Biochemist: The target is a YCII-related domain-containing protein from Nocardiaceae, possibly a single domain of it, and the binder is a nanobody.

Target: MTVYAVQYRYSPELAGERQSARPQHNEWLQSLIARGTALCTGPFADGSGGLLIFESPSRLDLDEILAGDPFSVHNLIHETVIHEWKPLHGRVG

Starting design: EVQLVESGGGLVQAGGSLRLSCVASGITVEDSELAWYRQPPGNERDWVATIEPGSITYADSVKGRFTVSRDNAKNTLYLQMNSLEPEDTATYYCWDDKNSIWGQGTLVTVSS

This is the structural model for those sequences.
């Protein structure tokens, strides 16, 4: 299992569409949190994007998981940046 | 247990007004991010407005006609709907973002 830091970047012109999809997006995230796949997630305070911390066997498995995000399904994400992450200290959330 | 109960829906003539209420329990409306959504017959739910501490935002289709407010003493969220049009016909839902909880909805029918 590898931990990944996933950053979404949002274009401001799709904010209304993201708000309409937000309940489905939140339900998708909560199901992943309940399974232990998503460790901590949340939007940036300025609305410019979000940070999602995932645990997955591989980058390929992570990409399949992320393809199921309602924000991805509806093309509401401008850019996704993914890094393998080694959490060493503290807790979030 | 978080619960949201909407009320105030009904039949109204085009150009009329209606106020919806959402009574909350298990959360404090003053400190929460809450939203109104609506589902027109045969269509998906659309976002109407969001209220959070210090901020209220509206969908473009309702700006200037709809106003969100709250009564913290009654732990209640309101949606004041003015200048209603037949296109505003929908079931209106209150939504708690943090807990992903919907109310049961209240039907608004706007006749021409």
């Amino acid at each position: 299992m590898t931990v990944y830091a996933v950053q979404y970047r949002y274009s401001p012109e799709l904010a209304g569409e993201r708000q309409s999809a937000r309940p489905q997006h939140n339900e998708w995230l909560q199901s992943l949190i309940a399974r232990g796949t998503a460790l901590c997630t949340g939007p940036f305070a300025d609305g410019s994007g979000g940070l999602l911390i995932f645990e997955s066997p591989s980058r390929l498995d992570l990409d399949e998981i992320l393809a199921g995000d309602p924000f991805s399904v509806h093309n509401l994400i401008h850019e996704t940046v993914i890094h393998e992450w080694k959490p060493l200290h503290g807790r979030v959330g | 247990e978080v619960q949201l109960v909407e009320s105030g829906g009904g039949l109204v003539q085009a150009g009329g007004s209606l106020r919806l209420s959402c009574v909350a329990s298990g959360i404090t409306v003053e400190d929460s991010e809450l939203a109104w959504y609506r589902q027109p017959p045969g269509n998906e739910r659309d976002w109407v407005a969001t209220i959070e501490p210090g901020s209220i935002t509206y969908a473009d289709s309702v700006k200037g006609r709809f106003t969100v407010s709250r009564d913290n003493a009654k732990n209640t969220l309101y949606l004041q709907m003015n200048s209603l049009e037949p296109e505003d016909t929908a079931t209106y839902y209150c939504w708690d973002d943090k807990n992903s909880i919907w109310g049961q909805g209240t039907l608004v029918t706007v006749s021409s």

How does the nanobody sit?

Structural biologist: Every structure and binding effect here is a computed prediction, not a measurement. With each chain numbered sequentially, the nanobody lies against a helical stretch of the target from G16 to Q30. Framework residues Y37 and W102 rest on the target's P23, and Y37 also hydrogen-bonds to the backbone of target Q19. Framework W47 covers target G16, Q19 and S20, while CDR3 reaches the target through W95, D97 and S100.

Biochemist: The first trial is S100N. What happens there?

Structural biologist: The binder's S100 hydrogen-bonds to target Q30. The mutation is predicted to leave stability about the same. Asparagine keeps that bond and leans against Q30, and the binder's W95 gains contact with target R22 and N26, to no clear benefit.

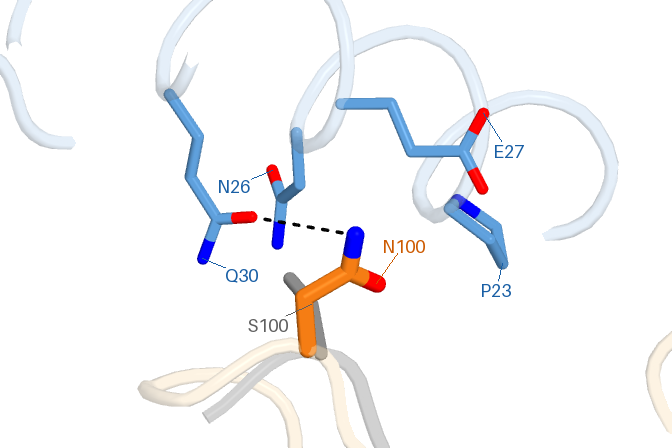
S100N near target P23, N26, E27 and Q30, with the old side chain gray, the new one orange and target residues blue. In every panel, a dashed line is a polar contact in that particular model; the discussion ignores those that don't recur across predictions.

Biochemist: And S55G/S100N?

Structural biologist: S55, in CDR2, makes no lasting contact with the target, while S100 has its bond to Q30. Predicted stability hardly moves. G55 stays clear too, and N100 now only brushes target P23, E27 and Q30, so the bond seems dispensable.

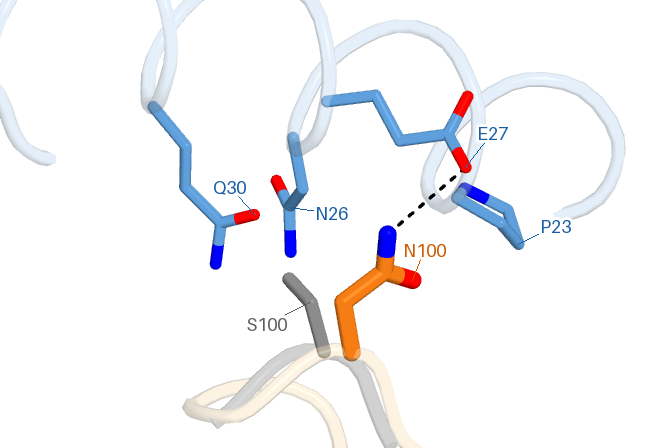
S100N with target P23, N26, E27 and Q30.

Biochemist: What does W95D do?

Structural biologist: It replaces the CDR3 tryptophan lying against target P23, and is predicted to destabilize the complex greatly. No reliable binding position emerges. Aromatic faces pair well with proline rings, and a small, charged aspartate probably cannot supply that surface.

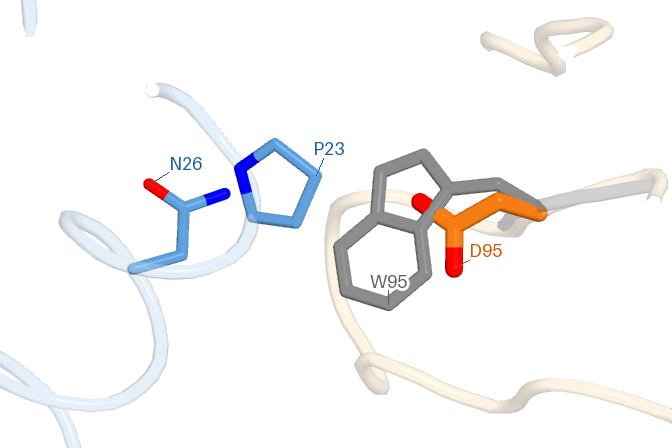
W95D laid onto the earlier design's pose, with target P23 and N26.

Biochemist: How about D97W?

Structural biologist: The binder's D97 lies along target R22, forms a salt bridge with it and hydrogen-bonds to target N26. Tryptophan is predicted to destabilize the complex, and the pose becomes uncertain. A bulky indole is presumably a poor substitute in this polar spot.

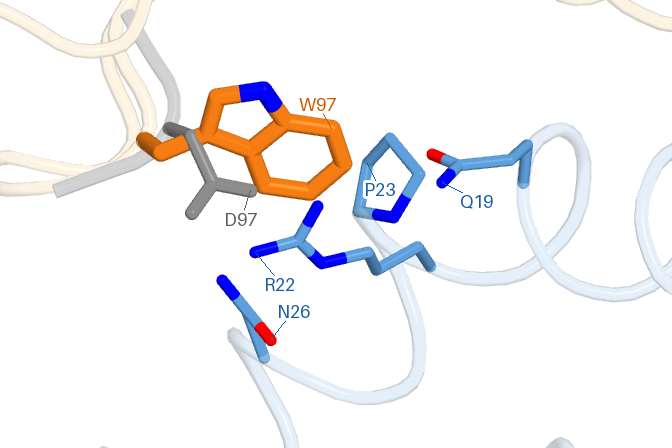
D97W with target Q19, R22, P23 and N26.

Biochemist: Then D97Y/S100A?

Structural biologist: These replace the binder's partners for target R22, N26 and Q30. The prediction is a strongly destabilized complex with no dependable pose. Losing polar links at both positions may be responsible, but their shares cannot be separated.

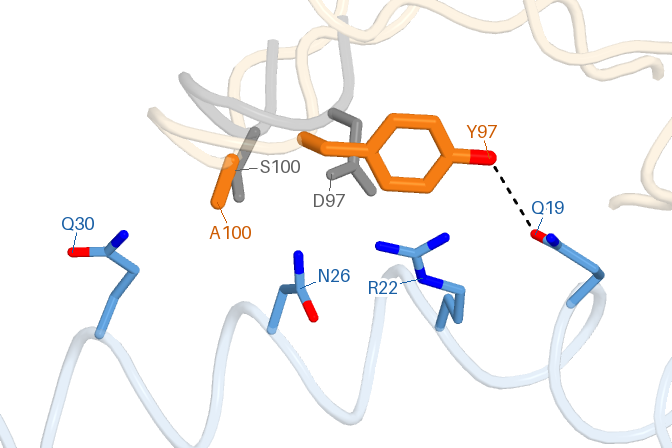
D97Y/S100A with target Q19, R22, N26 and Q30.

Biochemist: What about S100G?

Structural biologist: That removes the side chain bonded to target Q30, and stability is predicted to be essentially unchanged. Glycine makes no persistent contact, and the binder's D97 loses its packing against R22. Again, the serine appears to contribute little.

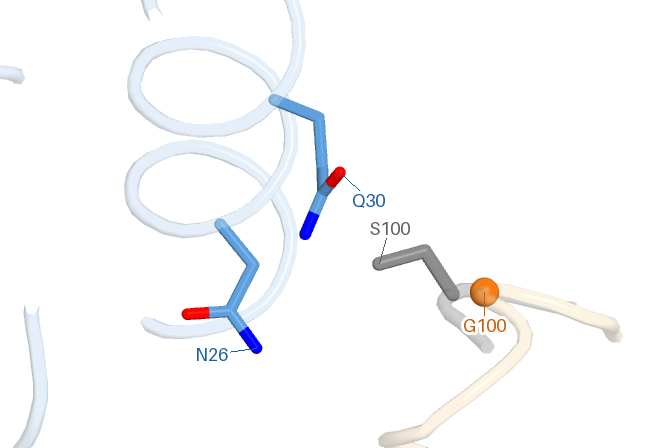
S100G with target N26 and Q30.

Biochemist: How does D97W/S100Q fare?

Structural biologist: The aspartate holding target R22 and N26 goes, as does the serine bonded to Q30. The pair is predicted to destabilize the complex severely, and the nanobody cannot be placed with confidence. The loss exceeds that of D97W alone, so glutamine may add to it in this combination.

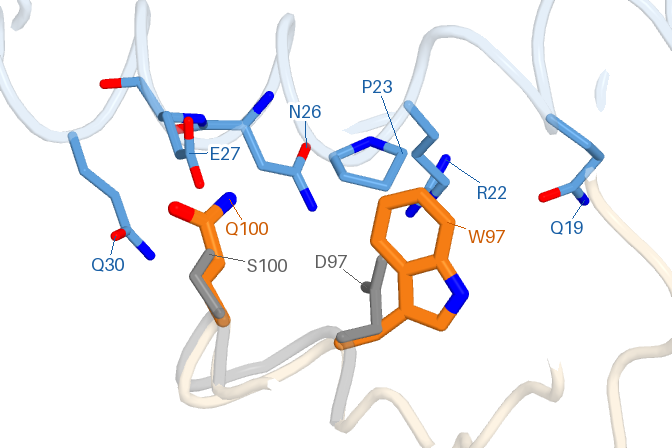
D97W/S100Q laid onto the earlier design's pose, with target Q19, R22, P23, N26, E27 and Q30.

Biochemist: What does T50N do in CDR2?

Structural biologist: T50 just grazes target Q19. The mutation is predicted to have little effect on stability. Asparagine also only skims Q19, apparently finding no new use for its amide, and the binder's D97 loses its packing against R22.

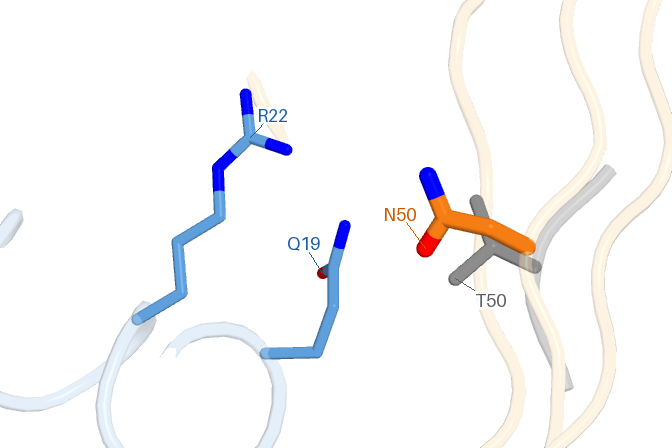
T50N with target Q19 and R22.

Biochemist: And S100Y?

Structural biologist: Exchanging the serine bonded to target Q30 for tyrosine is predicted to destabilize the complex. The pose is unreliable. Since glycine is tolerated, the ring's bulk is a likelier cause than the missing bond.

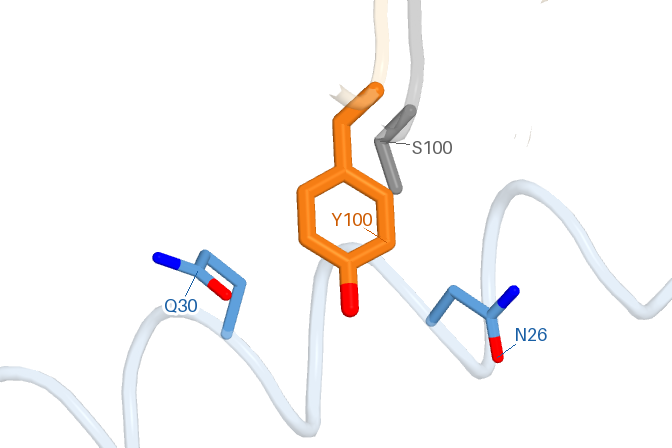
S100Y with target N26 and Q30.

Biochemist: What happens with T57L?

Structural biologist: T57, in CDR2, has no regular contact with the target. Leucine is predicted to stabilize the complex, and this variant replaces the starting design as the running best. L57 only brushes target Q19, but the binder's T50 now presses against Q19 and hydrogen-bonds to it, while W95 gains contact with R22. The benefit may be indirect, with leucine helping its neighbours settle.

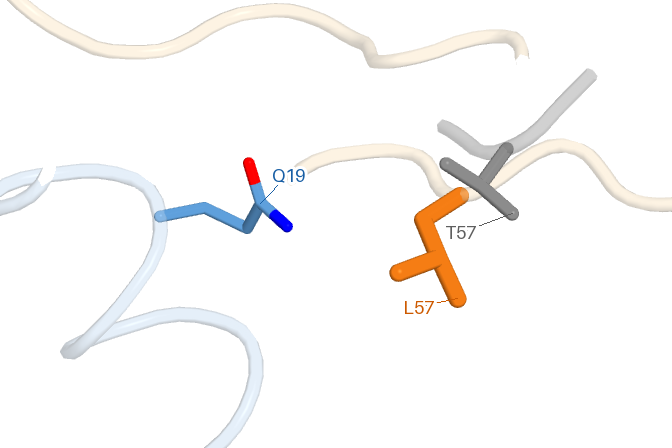
T57L with target Q19.

Biochemist: On that background, what about T50V/S100P?

Structural biologist: T50 has its new hold on target Q19, and S100 bonds to Q30. Together the mutations are predicted to destabilize the complex. Valine still touches Q19 but cannot hydrogen-bond, proline rests against N26 and Q30, and the binder's D46 gains a bond to target S20. The lost hydroxyls may matter, though neither mutation is isolated.

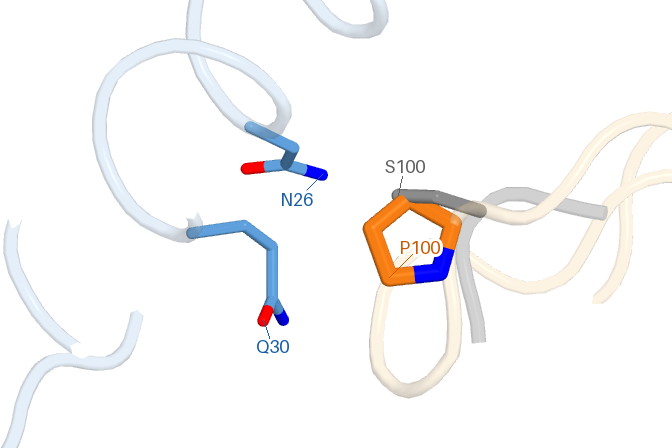
S100P with target N26 and Q30.

Biochemist: And W95Y?

Structural biologist: In the running best, W95 lies against target R22, P23 and N26. Tyrosine is predicted to stabilize the complex and is carried forward with L57. It keeps a ring on P23 and adds a hydrogen bond to N26, which plausibly outweighs the reduced packing.

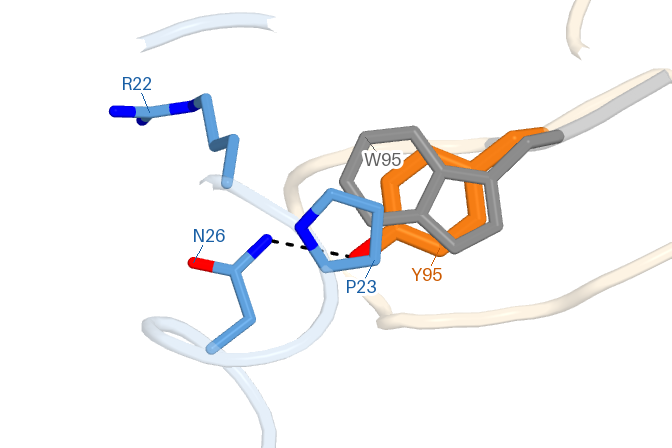
W95Y with target R22, P23 and N26.

Biochemist: What comes of D97N/S100P?

Structural biologist: D97 has its packing and salt bridge with target R22, plus side-chain and backbone hydrogen bonds to N26. S100 by now only skims N26 and Q30. The pair is predicted to stabilize the complex, so both join the running best. N97 keeps everything but the salt bridge, and P100 sits against N26 and Q30. Proline may add packing and stiffen the loop, but it also appeared in the destabilizing T50V/S100P, and neither mutation can take the credit alone.

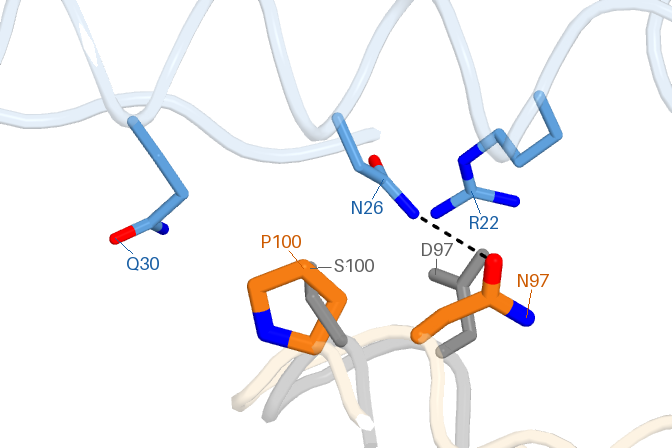
D97N/S100P with target R22, N26 and Q30.

Biochemist: What about Y95F?

Structural biologist: Y95 rests on target P23 and hydrogen-bonds to N26. Removing its hydroxyl is predicted to destabilize the complex greatly. Phenylalanine still covers P23, and the binder's P100 gains contact with target E27, but the bond from position 95 to N26 is gone. That points to the hydroxyl as tyrosine's advantage.

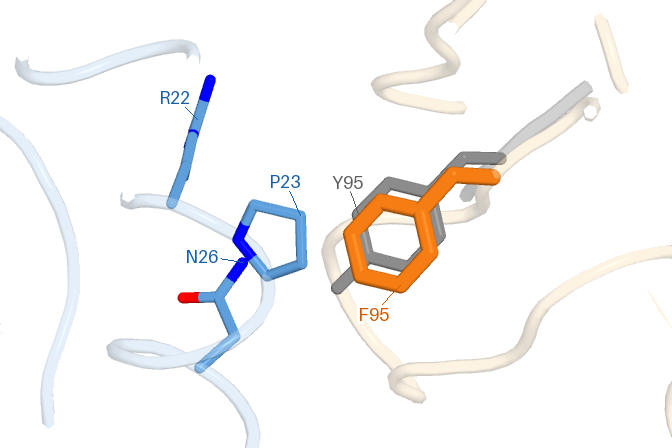
Y95F with target R22, P23 and N26.

Biochemist: And N97Q?

Structural biologist: N97 lies along target R22 and bonds to N26 through side chain and backbone. The longer amide is predicted to destabilize the complex. Glutamine makes the same contacts, so they do not explain the loss; its extra flexibility might.

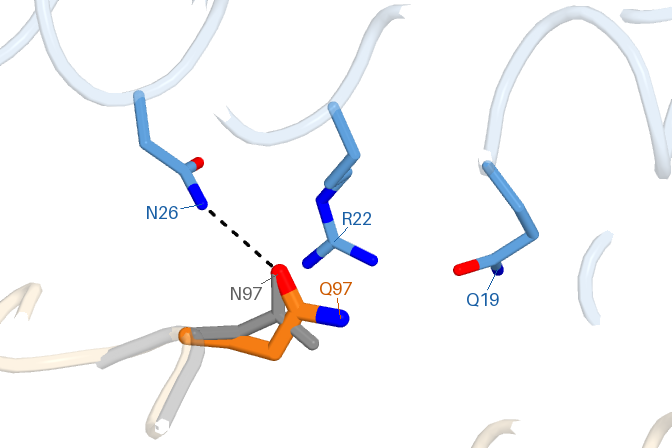
N97Q with target Q19, R22 and N26.

Biochemist: How does N97S compare with the running best?

Structural biologist: It replaces the same asparagine, with its hold on target R22 and N26, and is predicted to destabilize the complex too. Only the backbone bond to N26 survives. Serine is probably too short to maintain the side-chain contacts.

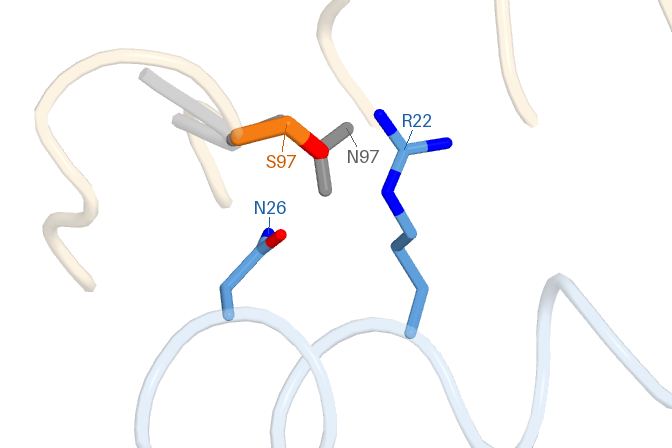
N97S with target R22 and N26.

Biochemist: What does L57F do?

Structural biologist: L57 lightly touches target A15 and Q19. A destabilized complex is predicted with phenylalanine, which keeps no consistent contact with the target. A rigid, flat ring may fit this edge less well than leucine, though such faint contacts explain little.

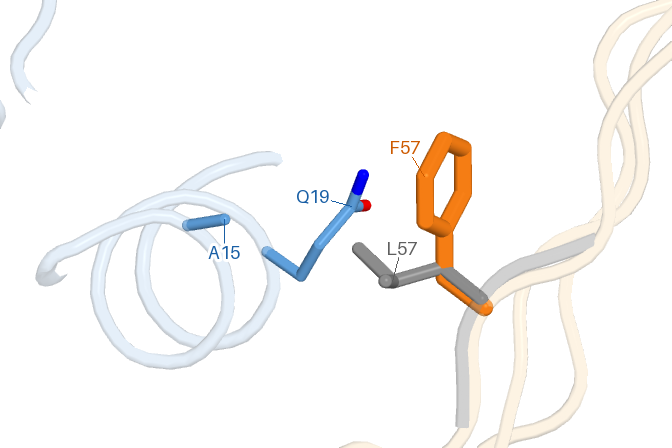
L57F with target A15 and Q19.

Biochemist: Then N97Y/K98R?

Structural biologist: N97 engages target R22 and N26, and its CDR3 neighbour K98 grazes Q30. The combination is predicted to destabilize the complex. Y97 keeps the R22 packing and backbone bond to N26, but its side chain bonds to Q19 instead. The binder's T50 loses its hold on Q19, and R98 stays off the target. Tyrosine may be displacing T50, although arginine's part is unknown.

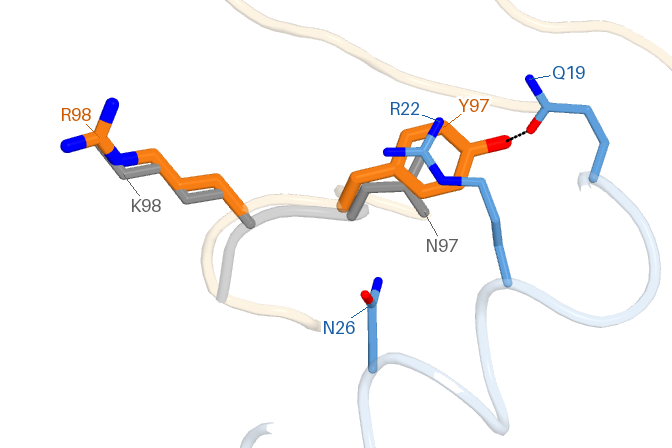
N97Y/K98R with target Q19, R22 and N26.

Biochemist: And E33D/T50V?

Structural biologist: E33, in CDR1, forms a salt bridge with target R22, while T50 touches and hydrogen-bonds to Q19. Stability is predicted to stay about level, so the running best stands. D33 keeps the bridge, and V50 keeps only the packing. New hydrogen bonds may compensate: binder D46 to target S20, W47 to the G16 backbone, and N97 to R22.

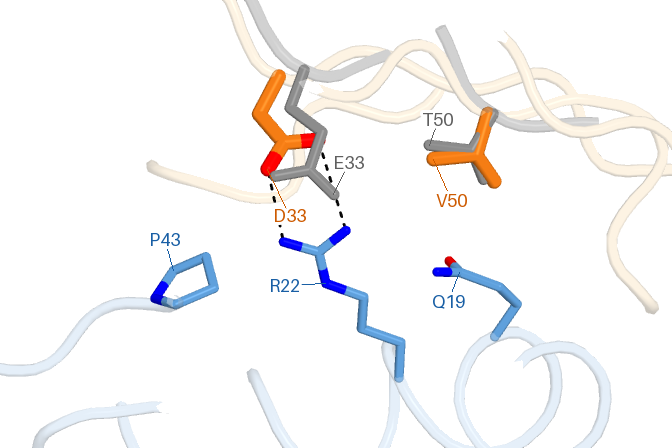
E33D/T50V with target Q19, R22 and P43.

Biochemist: Which design is best overall?

Structural biologist: The one carrying T57L/W95Y/D97N/S100P. It is predicted to form a far more stable complex than the starting design, with a confidently modelled interface.

Final design: EVQLVESGGGLVQAGGSLRLSCVASGITVEDSELAWYRQPPGNERDWVATIEPGSILYADSVKGRFTVSRDNAKNTLYLQMNSLEPEDTATYYCYDNKNPIWGQGTLVTVSS

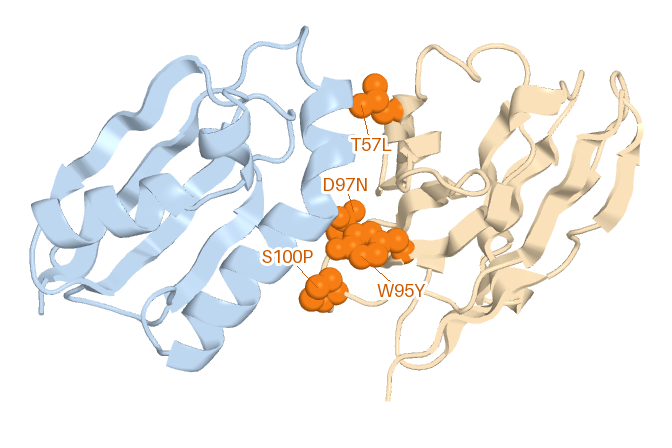
The whole final complex, with the target pale blue, the binder pale orange and side chains that differ from the start as orange spheres.

Biochemist: So what does this target want from a binder?

Structural biologist: The predictions favor aromatic rings around target P23 and well-placed polar groups for Q19, R22 and N26. The binder's Y37 and W102 cover P23 and W47 lies across G16, Q19 and S20, though none of them was varied. Position 95 does best with tyrosine, offering a ring to P23 and a hydroxyl to N26. Position 97 favors asparagine, in a design that also has proline at 100 against N26 and Q30. An acidic residue at 33 pairs with R22. Leucine suits 57, and threonine at 50 bonds to Q19, although valine is tolerated there alongside D33.

The predictions argue against aspartate or phenylalanine at 95, against glutamine, serine or large aromatics at 97, and against phenylalanine at 57 or tyrosine at 100.